# Reading a Nanobody Interface on a Bacterial Cupin-Domain Protein

## The starting design

The target is a cupin domain-containing protein from Bacteria; cupins are named for their small barrel-shaped fold. The binder is a nanobody, a single antibody domain that reaches its target mainly through three loops, CDR1, CDR2 and CDR3. Structures and binding effects here are all computed predictions, not measurements.

Target sequence: MSTTRIFSSSNFLQPTTEGEPIRSVVTESKDATVVAWIVNSGQEIPAHFHPYGQDTWTILSGQGEYYLDAAGTRTAIASGDVVVAPIGCVHGVVNDGDEPLIFISVVSPAEAGYQRIASEDAYHFACK

Starting nanobody sequence: QVQLQESGGGLVQAGGSLRLSCAASGSIPRFFFMGWYRQAPGKEREQVAGIRIGGNTAYADSVKGRFTISRDNDTVYLQMNSLKPEDTAVYYCAAKATDPGNPGGYILYWGQGTQVTVSS

Here is the predicted structure of the unmutated complex.
Amino acid sequence: MSTTRIFSSSNFLQPTTEGEPIRSVVTESKDATVVAWIVNSGQEIPAHFHPYGQDTWTILSGQGEYYLDAAGTRTAIASGDVVVAPIGCVHGVVNDGDEPLIFISVVSPAEAGYQRIASEDAYHFACK
Amino acid sequence: QVQLQESGGGLVQAGGSLRLSCAASGSIPRFFFMGWYRQAPGKEREQVAGIRIGGNTAYADSVKGRFTISRDNDTVYLQMNSLKPEDTAVYYCAAKATDPGNPGGYILYWGQGTQVTVSS
């Protein structure tokens, strides 16, 4: 019998795709989607938000510039960081380093939605 | 089909207050955004205030500290204090829902508008 509650992240971190960050679903229920990400050097997850949920990242290795808003505010993130985008909060990342940025993302609930940033917005939402 | 209906507009003297309400009816989708826009004669429609499901709010610089947006389910409110003649406009309720046919996009819904007139 296989264990359905214990997952090795190494089984989900196969860097076989070019040009785009690699996204691998580790496990999913209605309460959360758990995803393993590889963002290779020079790659980006563009600024976005989840209208119905939170996205929590645990950084396993590498580093990047994490987006805090749609206006270009960024902060450095690195291995060991836990990074939280609460519901409706803009986030994303660019890997401007030489090593892969690898992290586990938990989106909760699983049907959290996805929204690109509209360029015509005149102001930024407050984010706690 | 979704209808947004504003109420609470009217004539008020400068320094006064008004409270706008907007209620949704019909086949209401899950709005991740509700907000208020306004349009004065001869000007473009501009964003006034918005609120997202998580309670995150945004305000135009011209109304910060005077206007407060709040939301209760599919009803959104705009408390307008210290009103100025420059606030005279038609105020429109707006709401956004995710677009199943266009991932990452949204459908924007508009109300009919309510007139706010601030006399000096």

Residues are numbered sequentially along each chain, so nanobody numbers may differ from antibody schemes.

How does the starting design sit? In the model, it rests on target loops. The binder's CDR1 places F32 against the target's F49, P51, Y52 and Q115, while R30 reaches Y52 and F33 meets F125. In CDR2, R52, I53, N56 and A58 cover a strip that includes Y52, I87 and F125. In CDR3, K96 pairs with the acidic D121, the backbone of P103, G104 and G105 hydrogen-bonds to R116 and Q115, and Y106 reaches E120. Q47, from the framework, touches D121, A122 and Y123.

This design is the first baseline. Each round changes the current baseline, and a change is carried forward only if it is predicted to improve binding.

## I53D

Q: Binder residue I53, in CDR2, packs its greasy side chain against the target's Y52 and I87. What happens when it becomes a negatively charged aspartate?

A: The change is predicted to be very harmful, so the baseline stays. The model finds no reliable placement for D53. A likely reason is that a charged side chain pays a high price for being buried beside Y52 and I87.

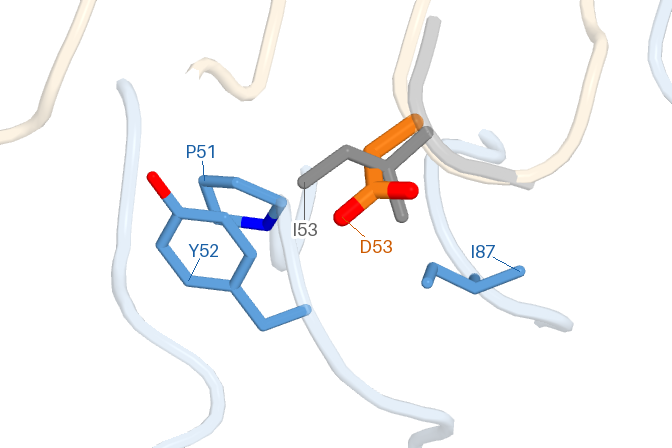
Close-up of I53D with target residues P51, Y52 and I87; the old side chain is gray, the new one orange and the target blue. These views use one predicted model apiece and draw its polar contacts as dashes; a bond that most other predictions lack is treated as absent in the text.

## R52V and G104L

Q: Two changes arrive together. R52, in CDR2, packs on the target's F49 and F125, and its side chain hydrogen-bonds to the backbone of G88. G104, in CDR3, shares a backbone-to-backbone hydrogen bond with R116. What do valine at 52 and leucine at 104 do?

A: Predicted binding is sharply reduced, and the baseline is kept. Neither new residue settles into a dependable position in the model. Valine cannot replace arginine's polar contact, and leucine adds bulk where there was none, but the pair cannot tell us which change matters more.

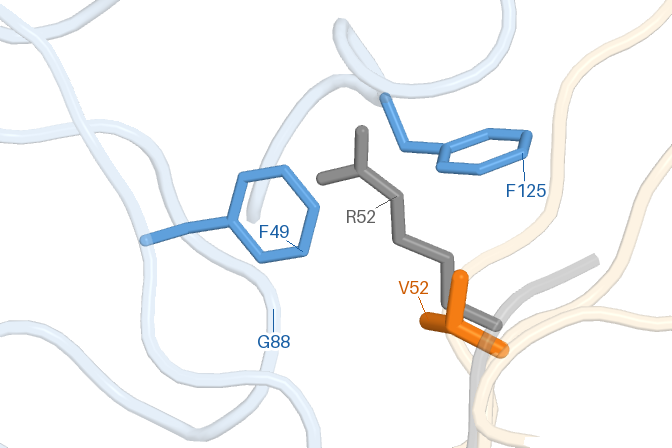
Close-up of R52V with target residues F49, G88 and F125.

## Y106R

Q: Y106, in CDR3, hydrogen-bonds to the target's E120, with D121 next door. What does a positively charged arginine do here?

A: This version is expected to be a stronger binder and becomes the baseline. R106 forms salt bridges with E120 and D121, and its side chain hydrogen-bonds to Q115 and to the backbone of R116. Q47 loses its hydrogen bond to the backbone of A122. The gain probably comes from placing positive charge beside two acidic residues.

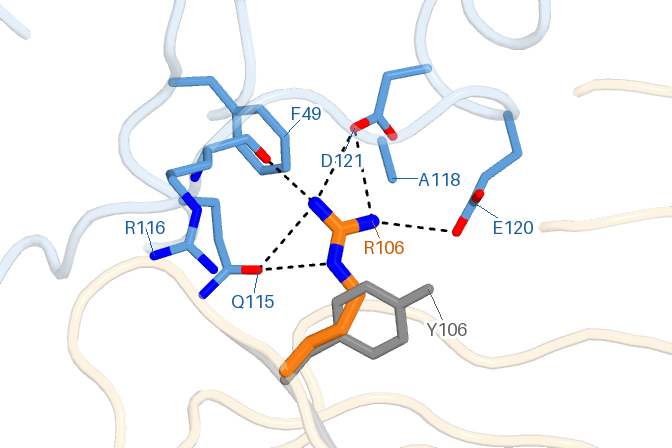
Close-up of Y106R with target residues F49, Q115, R116, A118, E120 and D121.

## F32I

Q: F32, in CDR1, lies against the target's F49, P51, Y52 and Q115. Isoleucine is also hydrophobic, but smaller and not aromatic. Is greasiness enough?

A: Apparently not: the change is predicted to diminish binding severely, and the baseline holds. I32 has no trustworthy placement in the model. Losing the broad aromatic ring, which suits a patch containing F49 and Y52, is the likely cause.

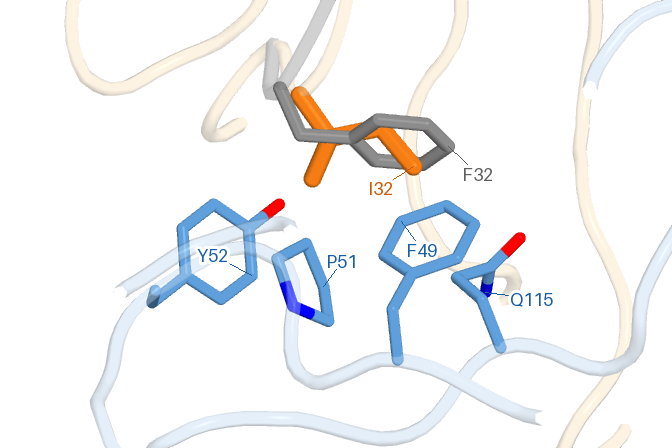
Close-up of F32I, laid onto the earlier design's pose, with target residues F49, P51, Y52 and Q115.

## R52L and N102D

Q: In the current baseline, R52 packs on the target's F125, pairs with D121 and hydrogen-bonds through its side chain to the backbone of G88. N102, in CDR3, makes only slight contact with R116. What follows from leucine at 52 and aspartate at 102?

A: Together they are predicted to boost binding, and both move into the baseline. L52 packs on G88 and F125, while D102 forms a salt bridge with R116. Around them, K96 switches its salt bridge from E120 to D121, R106 gives up E120 but keeps D121, N56 gains a side-chain hydrogen bond to the backbone of I87, and T57 gains a backbone-to-backbone one with A126. I53 no longer packs on I87. Opposite charges at D102 and R116 offer one plausible reason, though the two changes are not separated here.

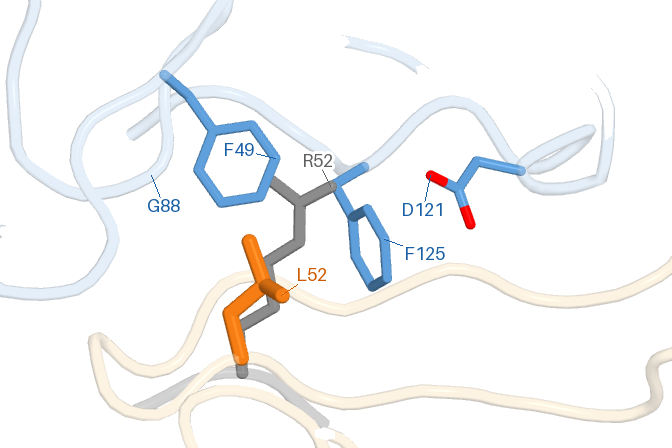
Close-up of R52L with target residues F49, G88, D121 and F125.

## L52M and G104Y

Q: L52 now packs on the target's G88 and F125, and G104 still shares its backbone-to-backbone hydrogen bond with R116. What do methionine and tyrosine do in their places?

A: The pair is expected to be a weaker binder, so the baseline is unchanged. M52 packs on F49 and F125, and Y104 packs on Y114. I53, N56 and T98 also gain packing, on I87, C127 and Y52. Yet D102 loses its salt bridge with R116, the backbone bonds of P103 and G104 to R116 go, and N56 loses its bond to I87. The new packing probably does not repay those polar losses; the share due to each change is unknown.

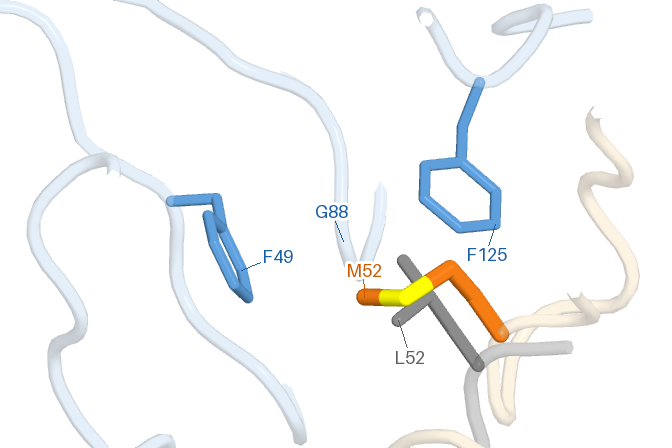
Close-up of L52M with target residues F49, G88 and F125.

## I51V

Q: I51, in CDR2, only grazes the target's F125. What does trimming it to valine do?

A: Predicted binding is essentially unchanged, and the baseline stays. V51 grazes F125 just as I51 does. The two side chains are similar in size and greasiness, which fits the result.

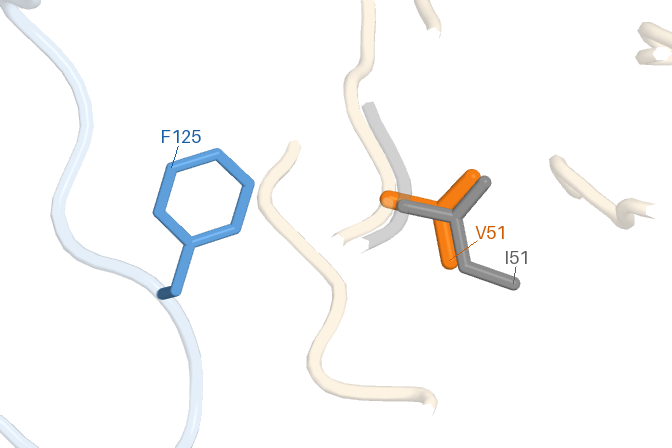
Close-up of I51V with target residue F125.

## I51W

Q: The same I51, with its slight touch on F125, can also grow. What does a large tryptophan do?

A: This change is predicted to be very harmful, and the baseline remains. W51 makes no lasting contact with the target. I53 gains packing on P51 and R106 regains E120, but T57 loses its backbone bond with A126. The likely problem is bulk, which may disturb CDR2.

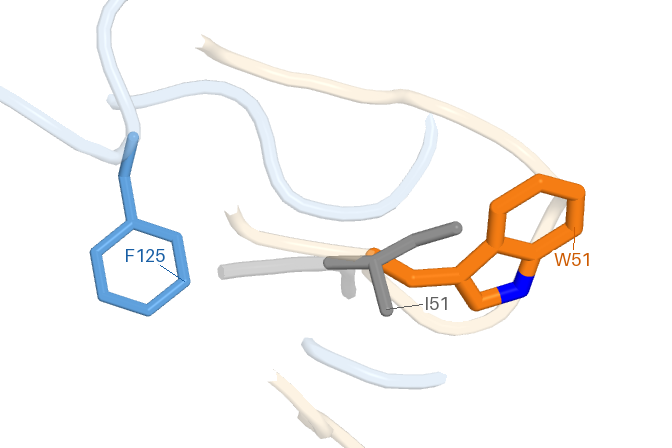
Close-up of I51W with target residue F125.

## G50F

Q: G50, at the start of CDR2, has no side chain and only skims the target's F125. Could a phenylalanine reach for more?

A: Predicted binding falls steeply, so the baseline is not replaced. The model cannot place F50 with confidence. A large ring probably does not fit where glycine takes up almost no room.

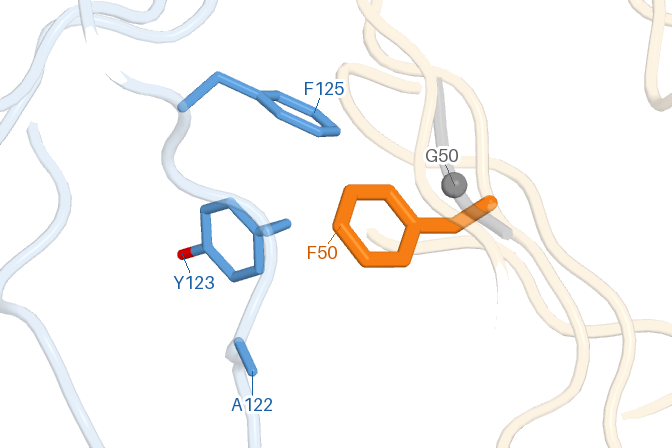
Close-up of G50F with target residues A122, Y123 and F125.

## F32M

Q: Back to F32, packed on the target's F49, P51, Y52 and Q115. Methionine is long, flexible and hydrophobic. Can it fill in for the ring?

A: The variant is expected to be a much weaker binder, leaving the baseline in place. M32, like I32, finds no reliable position. Both results suggest that this patch favors an aromatic ring over general greasiness.

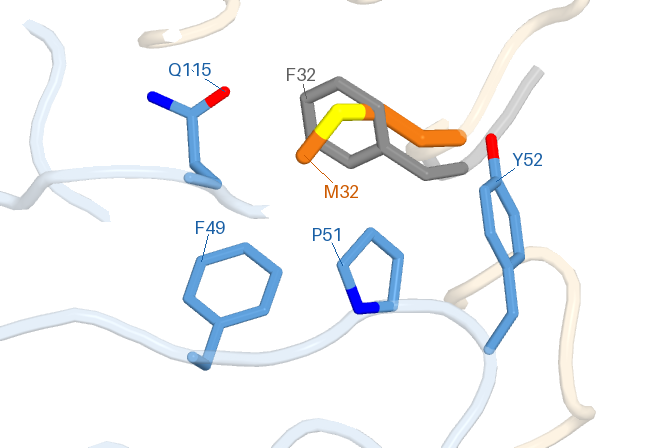
Close-up of F32M with target residues F49, P51, Y52 and Q115.

## D102Y

Q: D102, in CDR3, holds a salt bridge with the target's R116. What if a neutral, aromatic tyrosine takes its place?

A: It is predicted to diminish binding greatly, and the baseline survives. Y102 makes no stable contact with the target. The backbone bonds from P103 and G104 to R116 also vanish, as does N56's bond to I87. Removing the negative charge opposite R116 is the probable root of the loss.

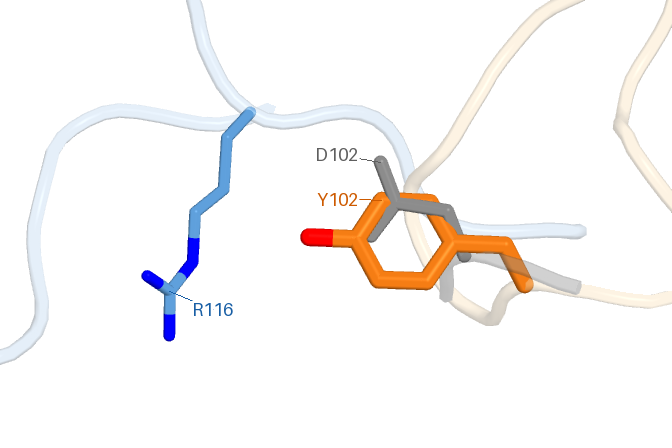
Close-up of D102Y with target residue R116.

## N56D

Q: N56, in CDR2, packs on the target's F125 and uses its side chain to hydrogen-bond to the backbones of I87 and A126. Aspartate is almost the same size but negatively charged. Does the swap matter?

A: Predicted binding is reduced, so the baseline keeps N56. D56 still packs on F125 but hydrogen-bonds to the backbone of C127 instead. T57 loses its backbone bond with A126, while T98 gains packing on Y52. Asparagine's neutral amide probably suits these backbone contacts better than a charged group.

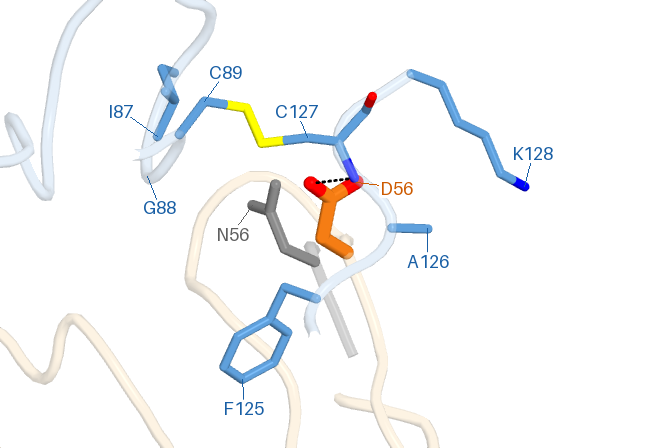
Close-up of N56D with target residues I87, G88, C89, F125, A126, C127 and K128.

## G54T and G104S

Q: G54, in CDR2, lightly touches the target's I87, and G104 bonds backbone to backbone with R116. What happens when both glycines gain small polar side chains?

A: The double change is predicted to be very harmful, and the baseline stands. T54 packs on I87, S104 packs on Y114, and R106 regains E120. Against that, D102 loses R116, and N56 loses both its bond to I87 and its packing on F125. Even small side chains may crowd these loops, though the blame cannot be divided.

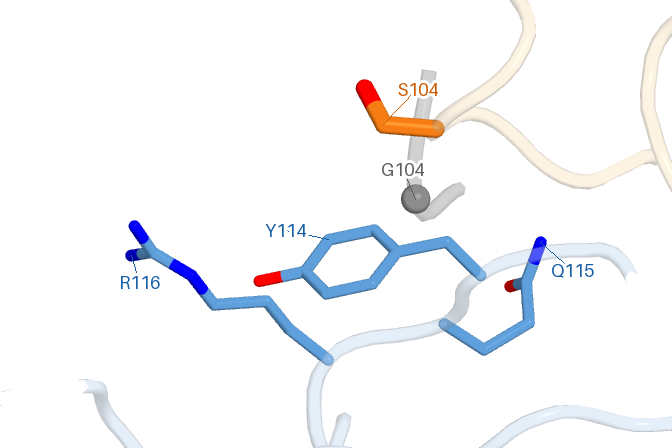
Close-up of G104S with target residues Y114, Q115 and R116.

## T98P

Q: T98, in CDR3, just brushes the target's Q115. What does proline, with its more rigid backbone, do there?

A: The change is predicted to be helpful, and P98 joins the baseline. Its contacts stay slight, touching Y52 and Q115, so they do not explain the gain. A stiffer CDR3 is one possibility, but only a guess.

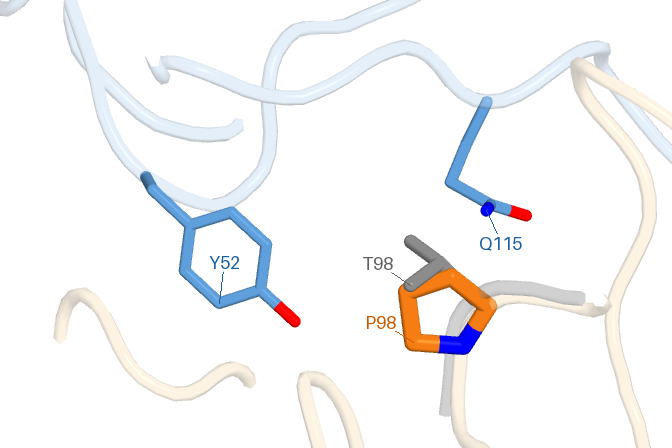
Close-up of T98P with target residues Y52 and Q115.

## I28T and L108R

Q: Neither I28, in CDR1, nor L108, in CDR3, has a lasting contact with the target. What do threonine at 28 and arginine at 108 bring?

A: Together they look harmless: predicted binding is about the same, and the baseline is retained. T28 still makes no steady contact, while R108 forms a salt bridge with E120. That extra bridge brings no predicted net gain, and the contacts do not show why.

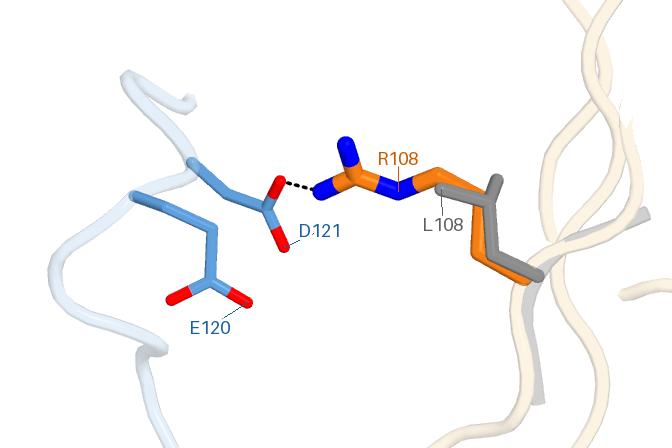
Close-up of L108R with target residues E120 and D121.

## The final design

The overall best is the baseline after T98P. It carries R52L, T98P, N102D and Y106R, and is predicted to bind far better than the starting design.

Final nanobody sequence: QVQLQESGGGLVQAGGSLRLSCAASGSIPRFFFMGWYRQAPGKEREQVAGILIGGNTAYADSVKGRFTISRDNDTVYLQMNSLKPEDTAVYYCAAKAPDPGDPGGRILYWGQGTQVTVSS

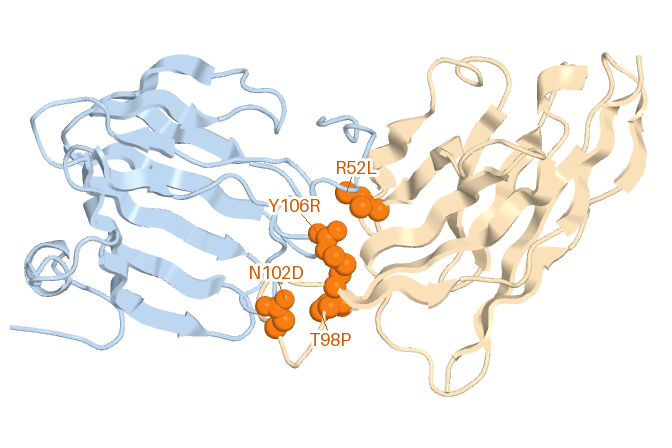
The whole final complex, with the target in pale blue, the binder in pale orange and the side chains that differ from the start as orange spheres.

## What this target wants from a binder

Which positions carry the interface? The predictions favor an aromatic ring at binder position 32, against F49, P51 and Y52; isoleucine and methionine both fall short. Position 53 favors a hydrophobic side chain near Y52, and aspartate there is to be avoided. At 52, leucine works alongside D102, while valine and methionine were tried only with changes at G104, so their own effects remain open.

Charge matters around the target's R116, E120 and D121. The predictions favor arginine at 106 and aspartate at 102, with K96 also pairing with D121. More charge is not automatically better, as R108 shows. At 56, neutral asparagine is favored over aspartate.

Where should bulk be avoided? Glycine is favored over phenylalanine at 50, and isoleucine or valine over tryptophan at 51. Keeping G104 looks prudent, since all three replacements accompany losses, but each came with another change. Proline at 98 is favored for reasons the contacts leave open.